# Nanobody substitutions at a helical surface of ClpS

An aspartate, charged between a methionine and a phenylalanine, stood out on the largely helical site studied here. The target was ClpS, the bacterial adapter protein of the ATP-dependent Clp protease, and the binder was a nanobody. Nothing was measured: all structures and effects on binding were computed predictions.

Target sequence: MTQTRQTRVPFTAGISAGPQTTYRPLETEEASEQAVSDEPPMYRVLLLNDDFTPMDFVVQILMQLFGMTFDQANAVMLEVHHYGRGVCGEFTREIAETRVSQVNQIAREHEYPLMCVMERAD

Starting nanobody: EVQLVESGGGLVQPGGSLRLSCAASGFIFSGFFMSWVRQAPGKGLEWIGRILGFGRTKYNPSLQSLVTISRDNSKNTLYLQMNSLRAEDTATYYCARENLITLAMDYWGQGTTVTVSS

This is the structural model for those sequences.
Amino acid sequence: MTQTRQTRVPFTAGISAGPQTTYRPLETEEASEQAVSDEPPMYRVLLLNDDFTPMDFVVQILMQLFGMTFDQANAVMLEVHHYGRGVCGEFTREIAETRVSQVNQIAREHEYPLMCVMERAD
Amino acid sequence: EVQLVESGGGLVQPGGSLRLSCAASGFIFSGFFMSWVRQAPGKGLEWIGRILGFGRTKYNPSLQSLVTISRDNSKNTLYLQMNSLRAEDTATYYCARENLITLAMDYWGQGTTVTVSS
């Protein structure tokens, strides 16, 4: 289990999750308004197209990290390919940040340039 | 109940070829990257290569000219074709399923033994 190729690193070992998990921390001022509204802001997690990441990799990311069926993942992969971006799901800020960090870390471990980003859903 | 069962090992002469199979069950095979790994007697594990769900491969550069990984998703079967075998390719060969969340191989077969000898 200790082979040195890029796929044998345990998820928690060598993780550089910090930078990606911190680039959109936008909640504090929104929380001050919560006495009037109790709905948390939602964030859309997106994959961006590139010319080098295999379509297989995108499908597996969507199935394993976003819980999609094969057909759902394939449809989103085609959206990414055809329209330049595809929606992975909508989450609260902390969950969206975690998913973005996970995707980007996994892509870099596999040496793919795939980019995952988040944006406010409203 | 994920299961991986390798087969096709045996004795082969130097210069020969051999095709190993790995029968998978208990999961959606086409949705997972798969790897082949080998362990020569008395040595550590050596990664051979990976195949993505739809067939794209990446290989250990030191083995790239000797091996071809393929899969038949309709049969839930992973293959390793080895050519121009040498005595140093004597090893137990394992198939393993990759887990993208843990970045590790989470299920392994029991292995099939290949012996390259005159």

Numbering ran sequentially along each chain, without an antibody scheme. Every substitution was in the nanobody, and each variant was compared with the parent sequence, meaning the best design up to that point. The starting nanobody could not be placed reliably on ClpS.

## 1. K58R and L100F

Combining K58R in CDR2 with L100F in CDR3 weakened predicted binding. The first kept a positive charge, while the second replaced a branched hydrophobic side chain with an aromatic ring. Neither parent nor variant had a dependable pose, so contacts offered no explanation.

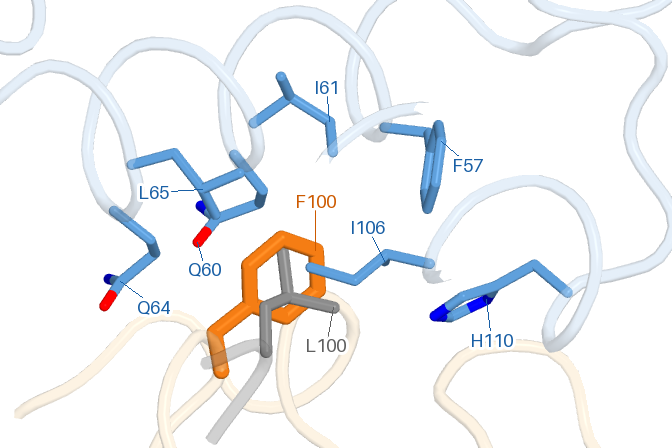
L100F near target residues including Gln60, Ile61, Gln64 and Ile106, with the old side chain gray, the new one orange and the target's residues blue. These views use one predicted model apiece and draw its polar contacts as dashes; the discussion ignores those that don't recur across predictions.

## 2. R50S and K58H

Predicted binding was weaker with R50S and K58H. Together they reduced the positive charge of CDR2, since serine is neutral and histidine usually is. The binding geometry remained uncertain, and their effects could not be separated.

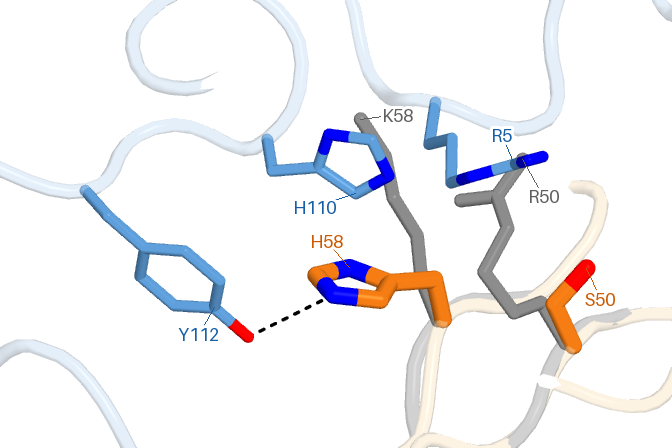
K58H and R50S near target Arg5, His110 and Tyr112, with the parent laid onto the variant's pose.

## 3. L103I

L103I in CDR3 left predicted binding about the same and was not kept. Isoleucine preserved the size and hydrophobicity of leucine, moving only the branch point. No trustworthy contacts could be assigned to either.

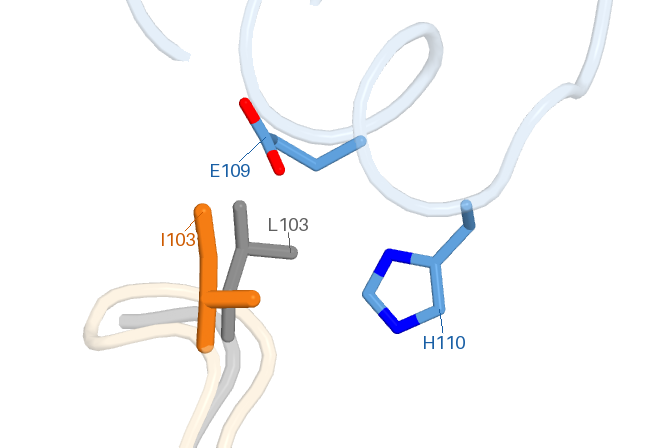
L103I near target Glu109 and His110, with the parent laid onto the variant's pose.

## 4. F32P and R50K

The variant carrying F32P in CDR1 and R50K in CDR2 had weaker predicted binding. Proline removed an aromatic ring and constrained the backbone, whereas lysine conserved charge. Without a reliable complex, the loss could not be traced to either.

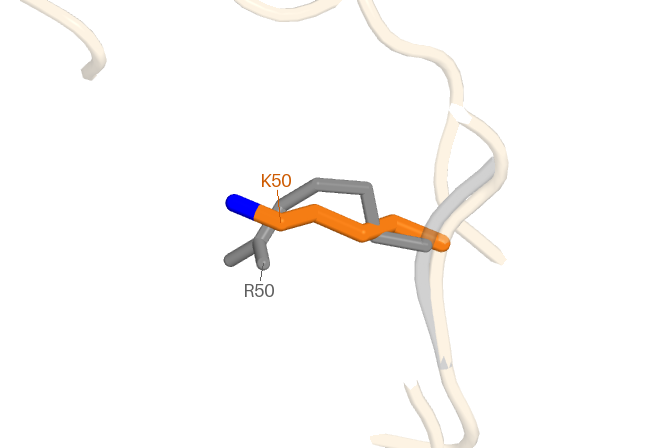
R50K with the parent laid onto the variant's pose and no target residue close enough to draw.

## 5. S35T

S35T made no appreciable difference to predicted binding, and the parent sequence stayed. Threonine retained the hydroxyl at this CDR1 position and added a methyl group. The nanobody's placement was still unresolved.

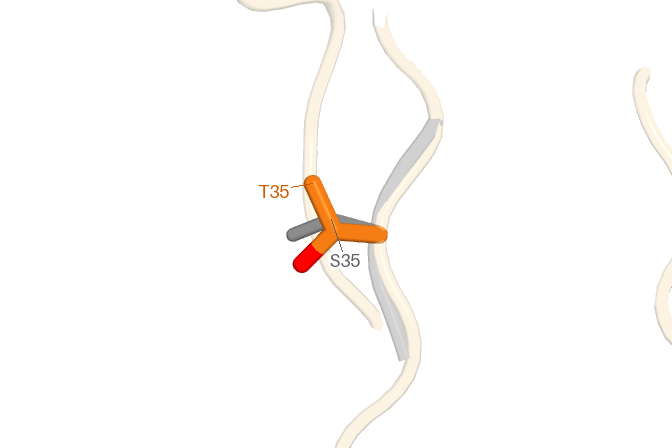
S35T with the parent laid onto the variant's pose and no target residue within drawing distance.

## 6. F54S and L103V

Pairing F54S with L103V gave weaker predicted binding. Both removed hydrophobic surface, a whole ring in CDR2 and a methylene group in CDR3. That may have left less to bury against ClpS, although the poses were too uncertain to show it.

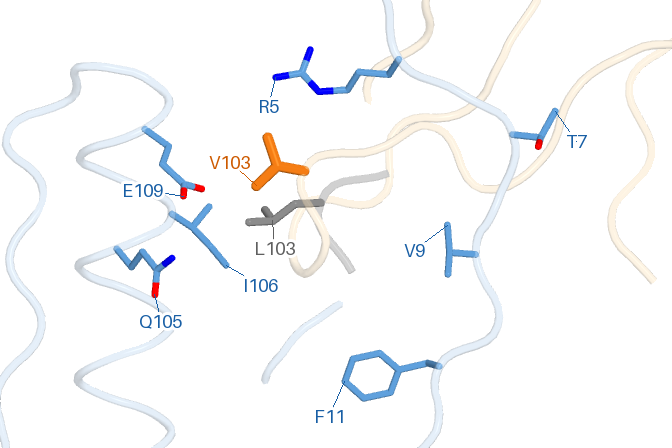
L103V among target residues including Gln105, Ile106 and Glu109.

## 7. E98L and I101Q

With E98L and I101Q, predicted binding weakened. One CDR3 position went from acidic to hydrophobic, and the other from hydrophobic to polar. Neither sequence docked convincingly, leaving the cause open.

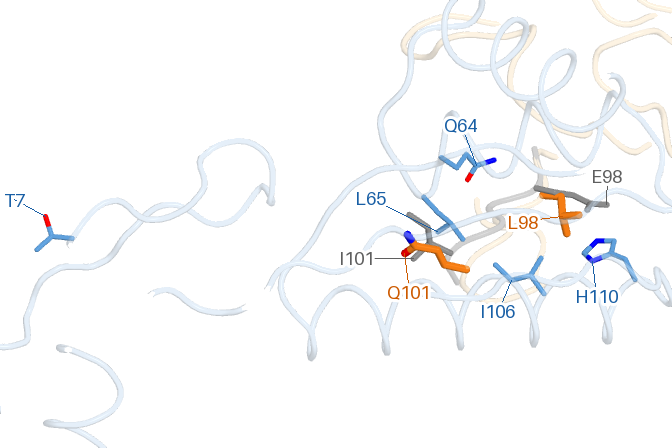
I101Q and E98L near target Gln64, Leu65, Ile106 and His110.

## 8. L100W and M105R

L100W together with M105R produced weaker predicted binding, so the starting nanobody remained the parent sequence. CDR3 acquired a bulky indole and a positive charge. Either might have been unfavorable, but there were no dependable contacts to consult.

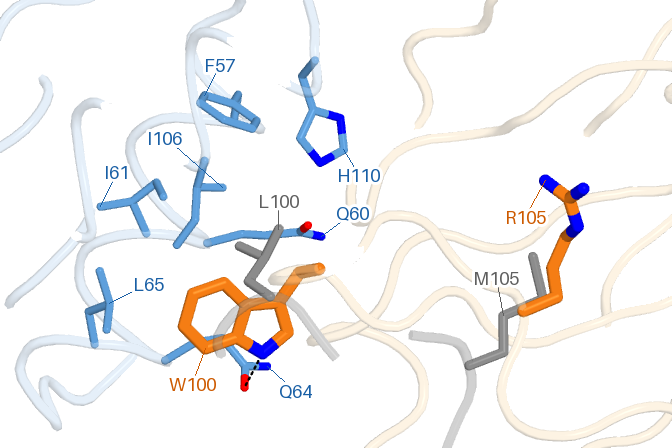
L100W and M105R near target residues including Phe57, Ile61, Gln64 and Ile106.

## 9. R56T

R56T in CDR2 made predicted binding much stronger, and this variant became the parent sequence. With arginine, the nanobody had lacked a well-defined pose. Its new Thr56 rested against target Pro54 and Asp56, and hydrogen-bonded to that aspartate through both backbone and side chain.

Threonine holds its hydroxyl close to the main chain, which plausibly let both reach the same target residue. Arginine had offered a complementary charge, but was perhaps too long for so close an approach. As the only substitution, R56T accounted for the gain.

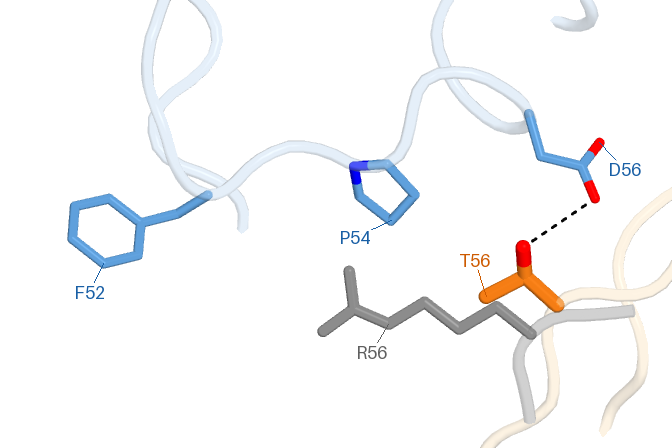
R56T beside target Phe52, Pro54 and Asp56.

## 10. G31Q and F54S

Predicted binding became weaker when G31Q and F54S were added to the new parent sequence. In CDR1, Gly31 had made a backbone hydrogen bond to target Gln64; Gln31 bonded to target Gln60 instead. In CDR2, Phe54 had lain against target Asp56, Val59, Gln60, Met63 and Phe70. Serine touched only the aspartate, keeping the backbone bond to it and adding a side-chain bond.

The pose moved, bringing nanobody Leu52 against target Pro54. Backbone bonds were lost from nanobody Ser30 to target Gln60, and from nanobody Gly55 and Thr56 to target Asp56. The new contacts apparently did not repay the lost packing and bonds, though neither substitution was isolated.

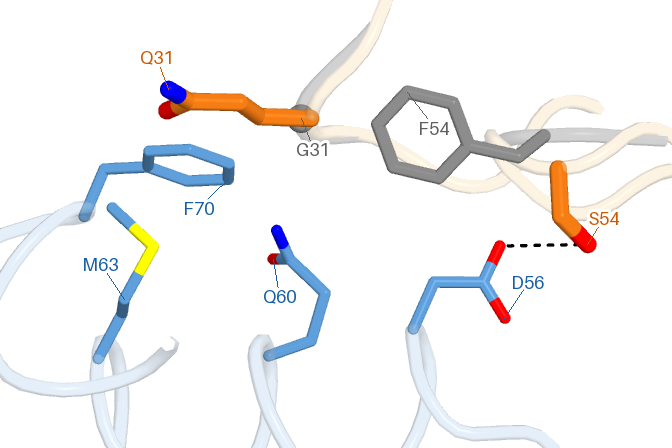
F54S and G31Q near target Asp56, Gln60, Met63 and Phe70, with the parent laid onto the variant's pose.

## 11. G31Y and L100H

G31Y with L100H weakened predicted binding sharply. In the parent sequence, Gly31 had bonded to target Gln64, and Leu100 had nestled among target Gln60, Ile61, Gln64 and Ile106. The variant could no longer be positioned with confidence. Tyrosine may have crowded a close backbone approach, or polar histidine may have suited the target's isoleucines poorly.

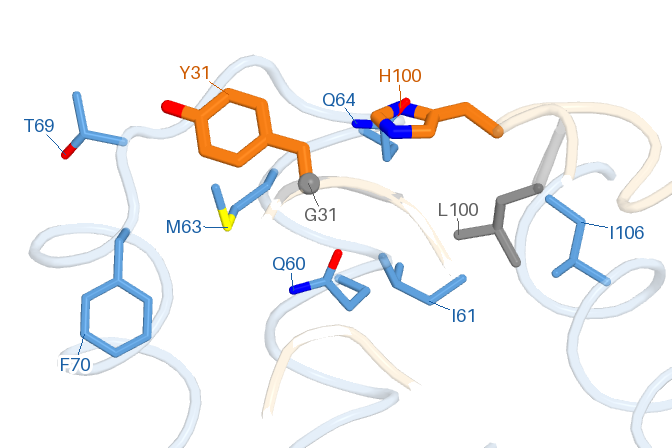
L100H and G31Y near target Gln60, Ile61, Gln64, Phe70 and Ile106, with the variant laid onto the parent's pose.

## 12. S30I and F33T

The CDR1 substitutions S30I and F33T gave far stronger predicted binding, and both were carried forward. Ser30 had made a backbone hydrogen bond to target Gln60, whereas Ile30 leaned on target Phe70. Phe33 had contacted target Phe57, Gln60 and His110; Thr33 instead hydrogen-bonded to Gln60 through backbone and side chain.

As the nanobody repositioned, its Ile28 reached target Met63, its Gly53 gained a backbone bond to target Gln60, and its Phe54 met target Met55. A reasonable reading was that the chemistry matched better, with a hydrocarbon against the target's aromatic ring and a small hydroxyl against its amide. Each substitution's share remained unknown.

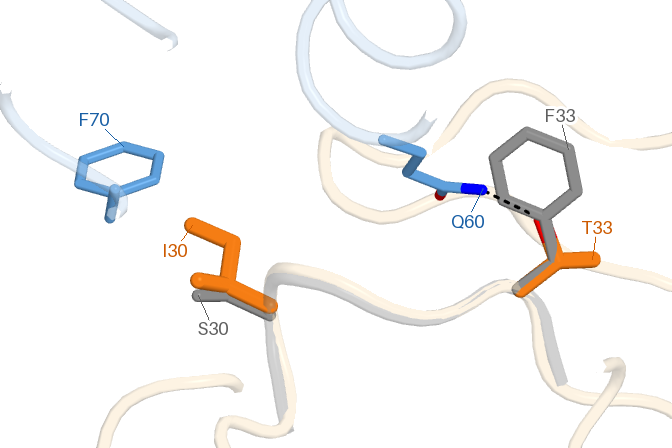
F33T and S30I near target Gln60 and Phe70, with the parent laid onto the variant's pose.

## 13. F54I

Predicted binding was essentially unchanged by F54I, which was not retained. Isoleucine kept the backbone bond to target Asp56 and the packing against Asp56 and Phe70, but lacked the ring's reach to target Met55 and Val59.

In the shifted pose, nanobody Gly53 bonded to target Asp56 instead of Gln60, nanobody Thr56 leaned on Asp56 instead of Pro54, and nanobody Ile28 left target Met63. The even outcome suggested that a sizable aliphatic side chain could stand in for the aromatic one.

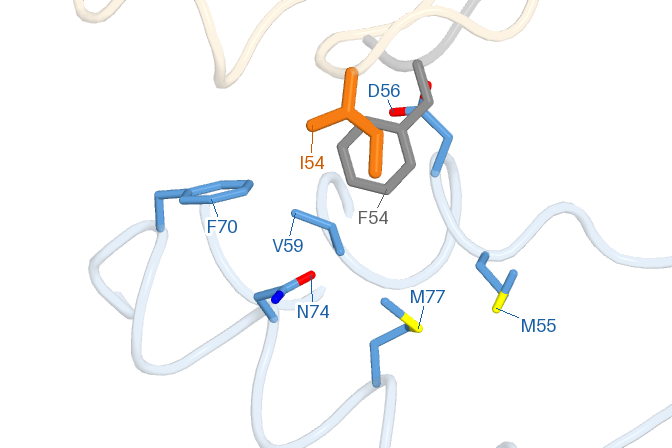
F54I near target Met55, Asp56, Val59 and Phe70.

## 14. R50M and G53N

R50M and G53N together made predicted binding much weaker. Nanobody Arg50 had only grazed target His110 and Tyr112, while Gly53 had made a backbone bond to target Gln60. No reliable pose survived the substitutions. Glycine permits tight turns and close approaches, so asparagine may have disturbed CDR2, but a contribution from methionine could not be excluded.

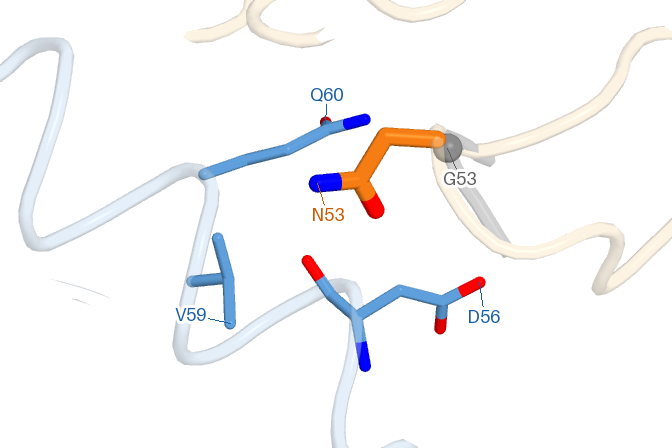
G53N beside target Asp56, Val59 and Gln60.

## 15. I30Q

On its own, I30Q weakened predicted binding. Both side chains lay against target Phe70, so the contact partner alone did not explain the difference. Glutamine's polar amide was probably a poorer match for the ring than isoleucine's hydrocarbon surface.

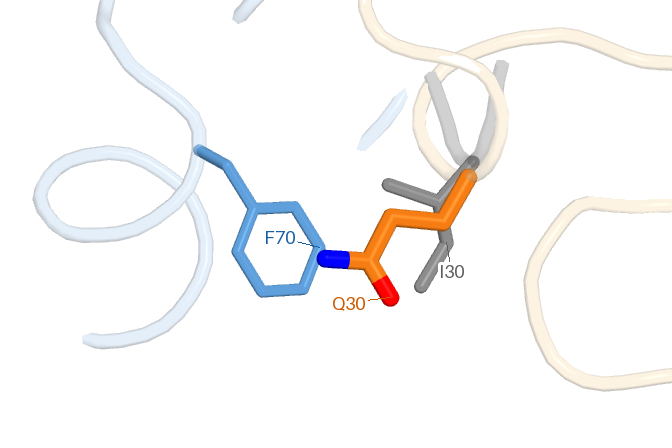
I30Q beside target Phe70.

## 16. M105L

With M105L, predicted binding held about level, and the parent sequence was kept. Neither side chain at this CDR3 position maintained contact with ClpS. Although the pose moved, exchanging similar hydrophobic residues outside the interface appeared to matter little.

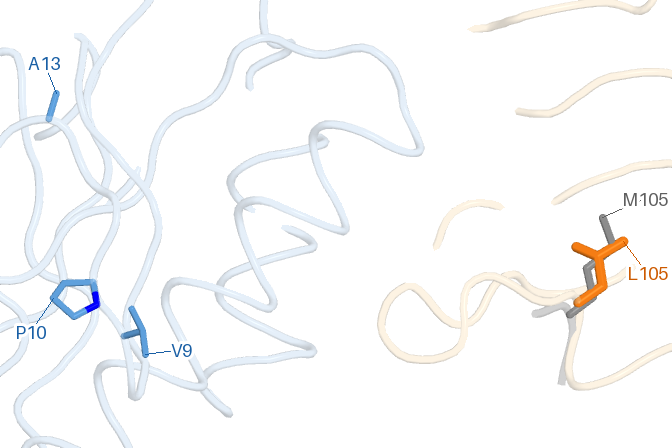
M105L with target Val9, Pro10 and Ala13.

## 17. G53R and F54H

The G53R and F54H variant showed far weaker predicted binding. In the parent sequence, the backbones of Gly53 and Phe54 had bonded to target Gln60 and Asp56, respectively, and the ring had covered target Met55, Asp56, Val59 and Phe70. The variant had no dependable placement. Arginine may have been too large, or histidine too polar. The result echoed variant 14, although Gly53 was never replaced alone.

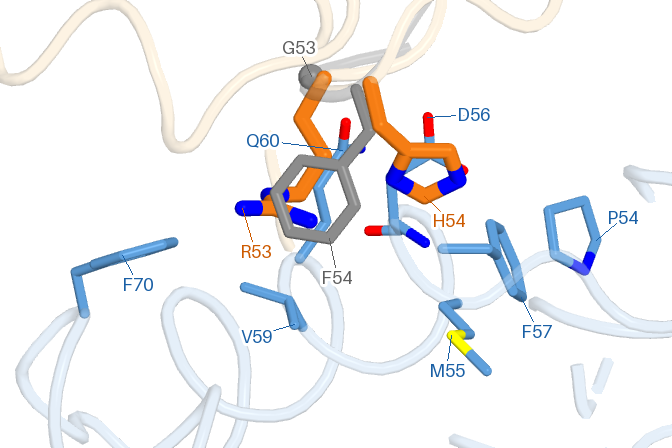
F54H and G53R near target Met55, Asp56, Val59, Gln60 and Phe70, with the variant laid onto the parent's pose.

## 18. R50S and T102I

R50S with T102I strengthened predicted binding, and both were kept. Arg50 had brushed target His110 and Tyr112, but Ser50 made no persistent contact, and neither did threonine or isoleucine at nanobody position 102.

The pose shifted, however. Nanobody Lys58 gave up a salt bridge with target Glu111, hydrogen-bonded to the backbone of target His110, and both bonded to and lay against target Tyr112. Nanobody Leu100 lost its contact with His110. Shortening residue 50 may have made room for the lysine, or Ile102 may have adjusted CDR3. R50S had also appeared in variant 2, where predicted binding was weaker, but that variant had a different parent sequence and lacked Lys58.

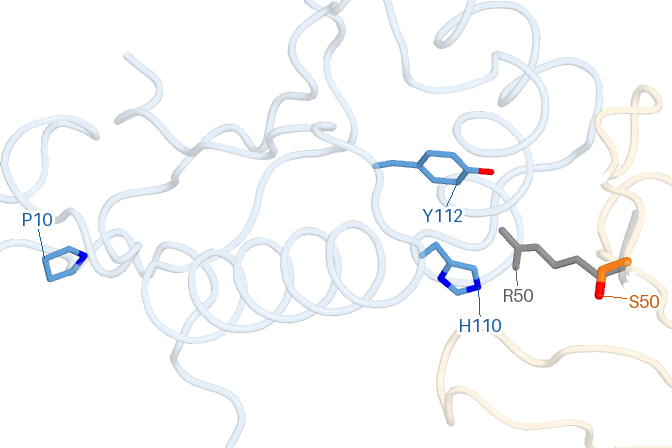
R50S near target Pro10, His110 and Tyr112.

## The best-ranked design

Variant 18 ranked highest, with much stronger predicted binding than the starting nanobody. It carried S30I, F33T, R50S, R56T and T102I.

Final sequence: EVQLVESGGGLVQPGGSLRLSCAASGFIFIGFTMSWVRQAPGKGLEWIGSILGFGTTKYNPSLQSLVTISRDNSKNTLYLQMNSLRAEDTATYYCARENLIILAMDYWGQGTTVTVSS

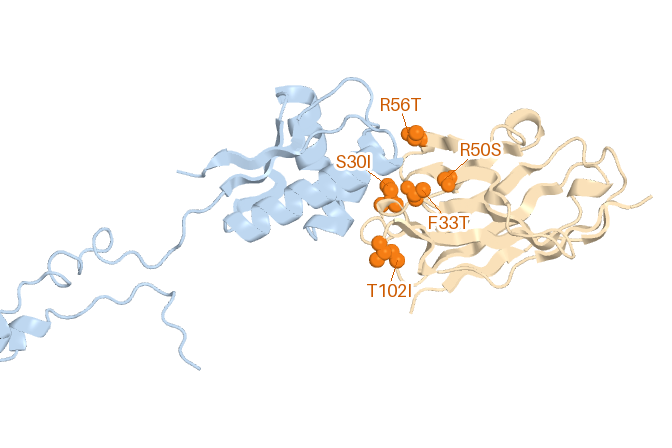
The whole final complex, with ClpS pale blue, the nanobody pale orange and the side chains that differ from the start as orange spheres.

## What the predictions favored against ClpS

The predictions favored close hydrogen bonding to target Asp56, Gln60 and Gln64. The aspartate engaged the backbone of nanobody residues 54 to 56 and the Thr56 hydroxyl. Gln60 bonded to nanobody Thr33 and Gly53, and Gln64 to the backbones of nanobody Gly31 and Leu100. Small residues suited this region: threonine at 56, where the evidence was clearest, threonine at 33, and glycine at 31 and 53.

Hydrophobic side chains surrounded these bonds. Nanobody position 30 favored isoleucine over glutamine against target Phe70, and position 54 accepted phenylalanine or isoleucine. Nanobody Ile28 met target Met63, and Leu52 met target Pro54 and Phe57. In CDR3, Leu100, Ile101 and Leu103 together covered target Ile61, Leu65 and Ile106. Longer polar side chains completed the interface, with nanobody Glu98 bonding to target His110, and Lys58 to target His110 and Tyr112.

The predictions argued most directly against arginine at nanobody position 56 and glutamine at 30. They also disfavored enlarging Gly31 or Gly53, making Phe54 polar, putting a ring at position 100, or replacing Lys58, although these cautions rested only on paired substitutions.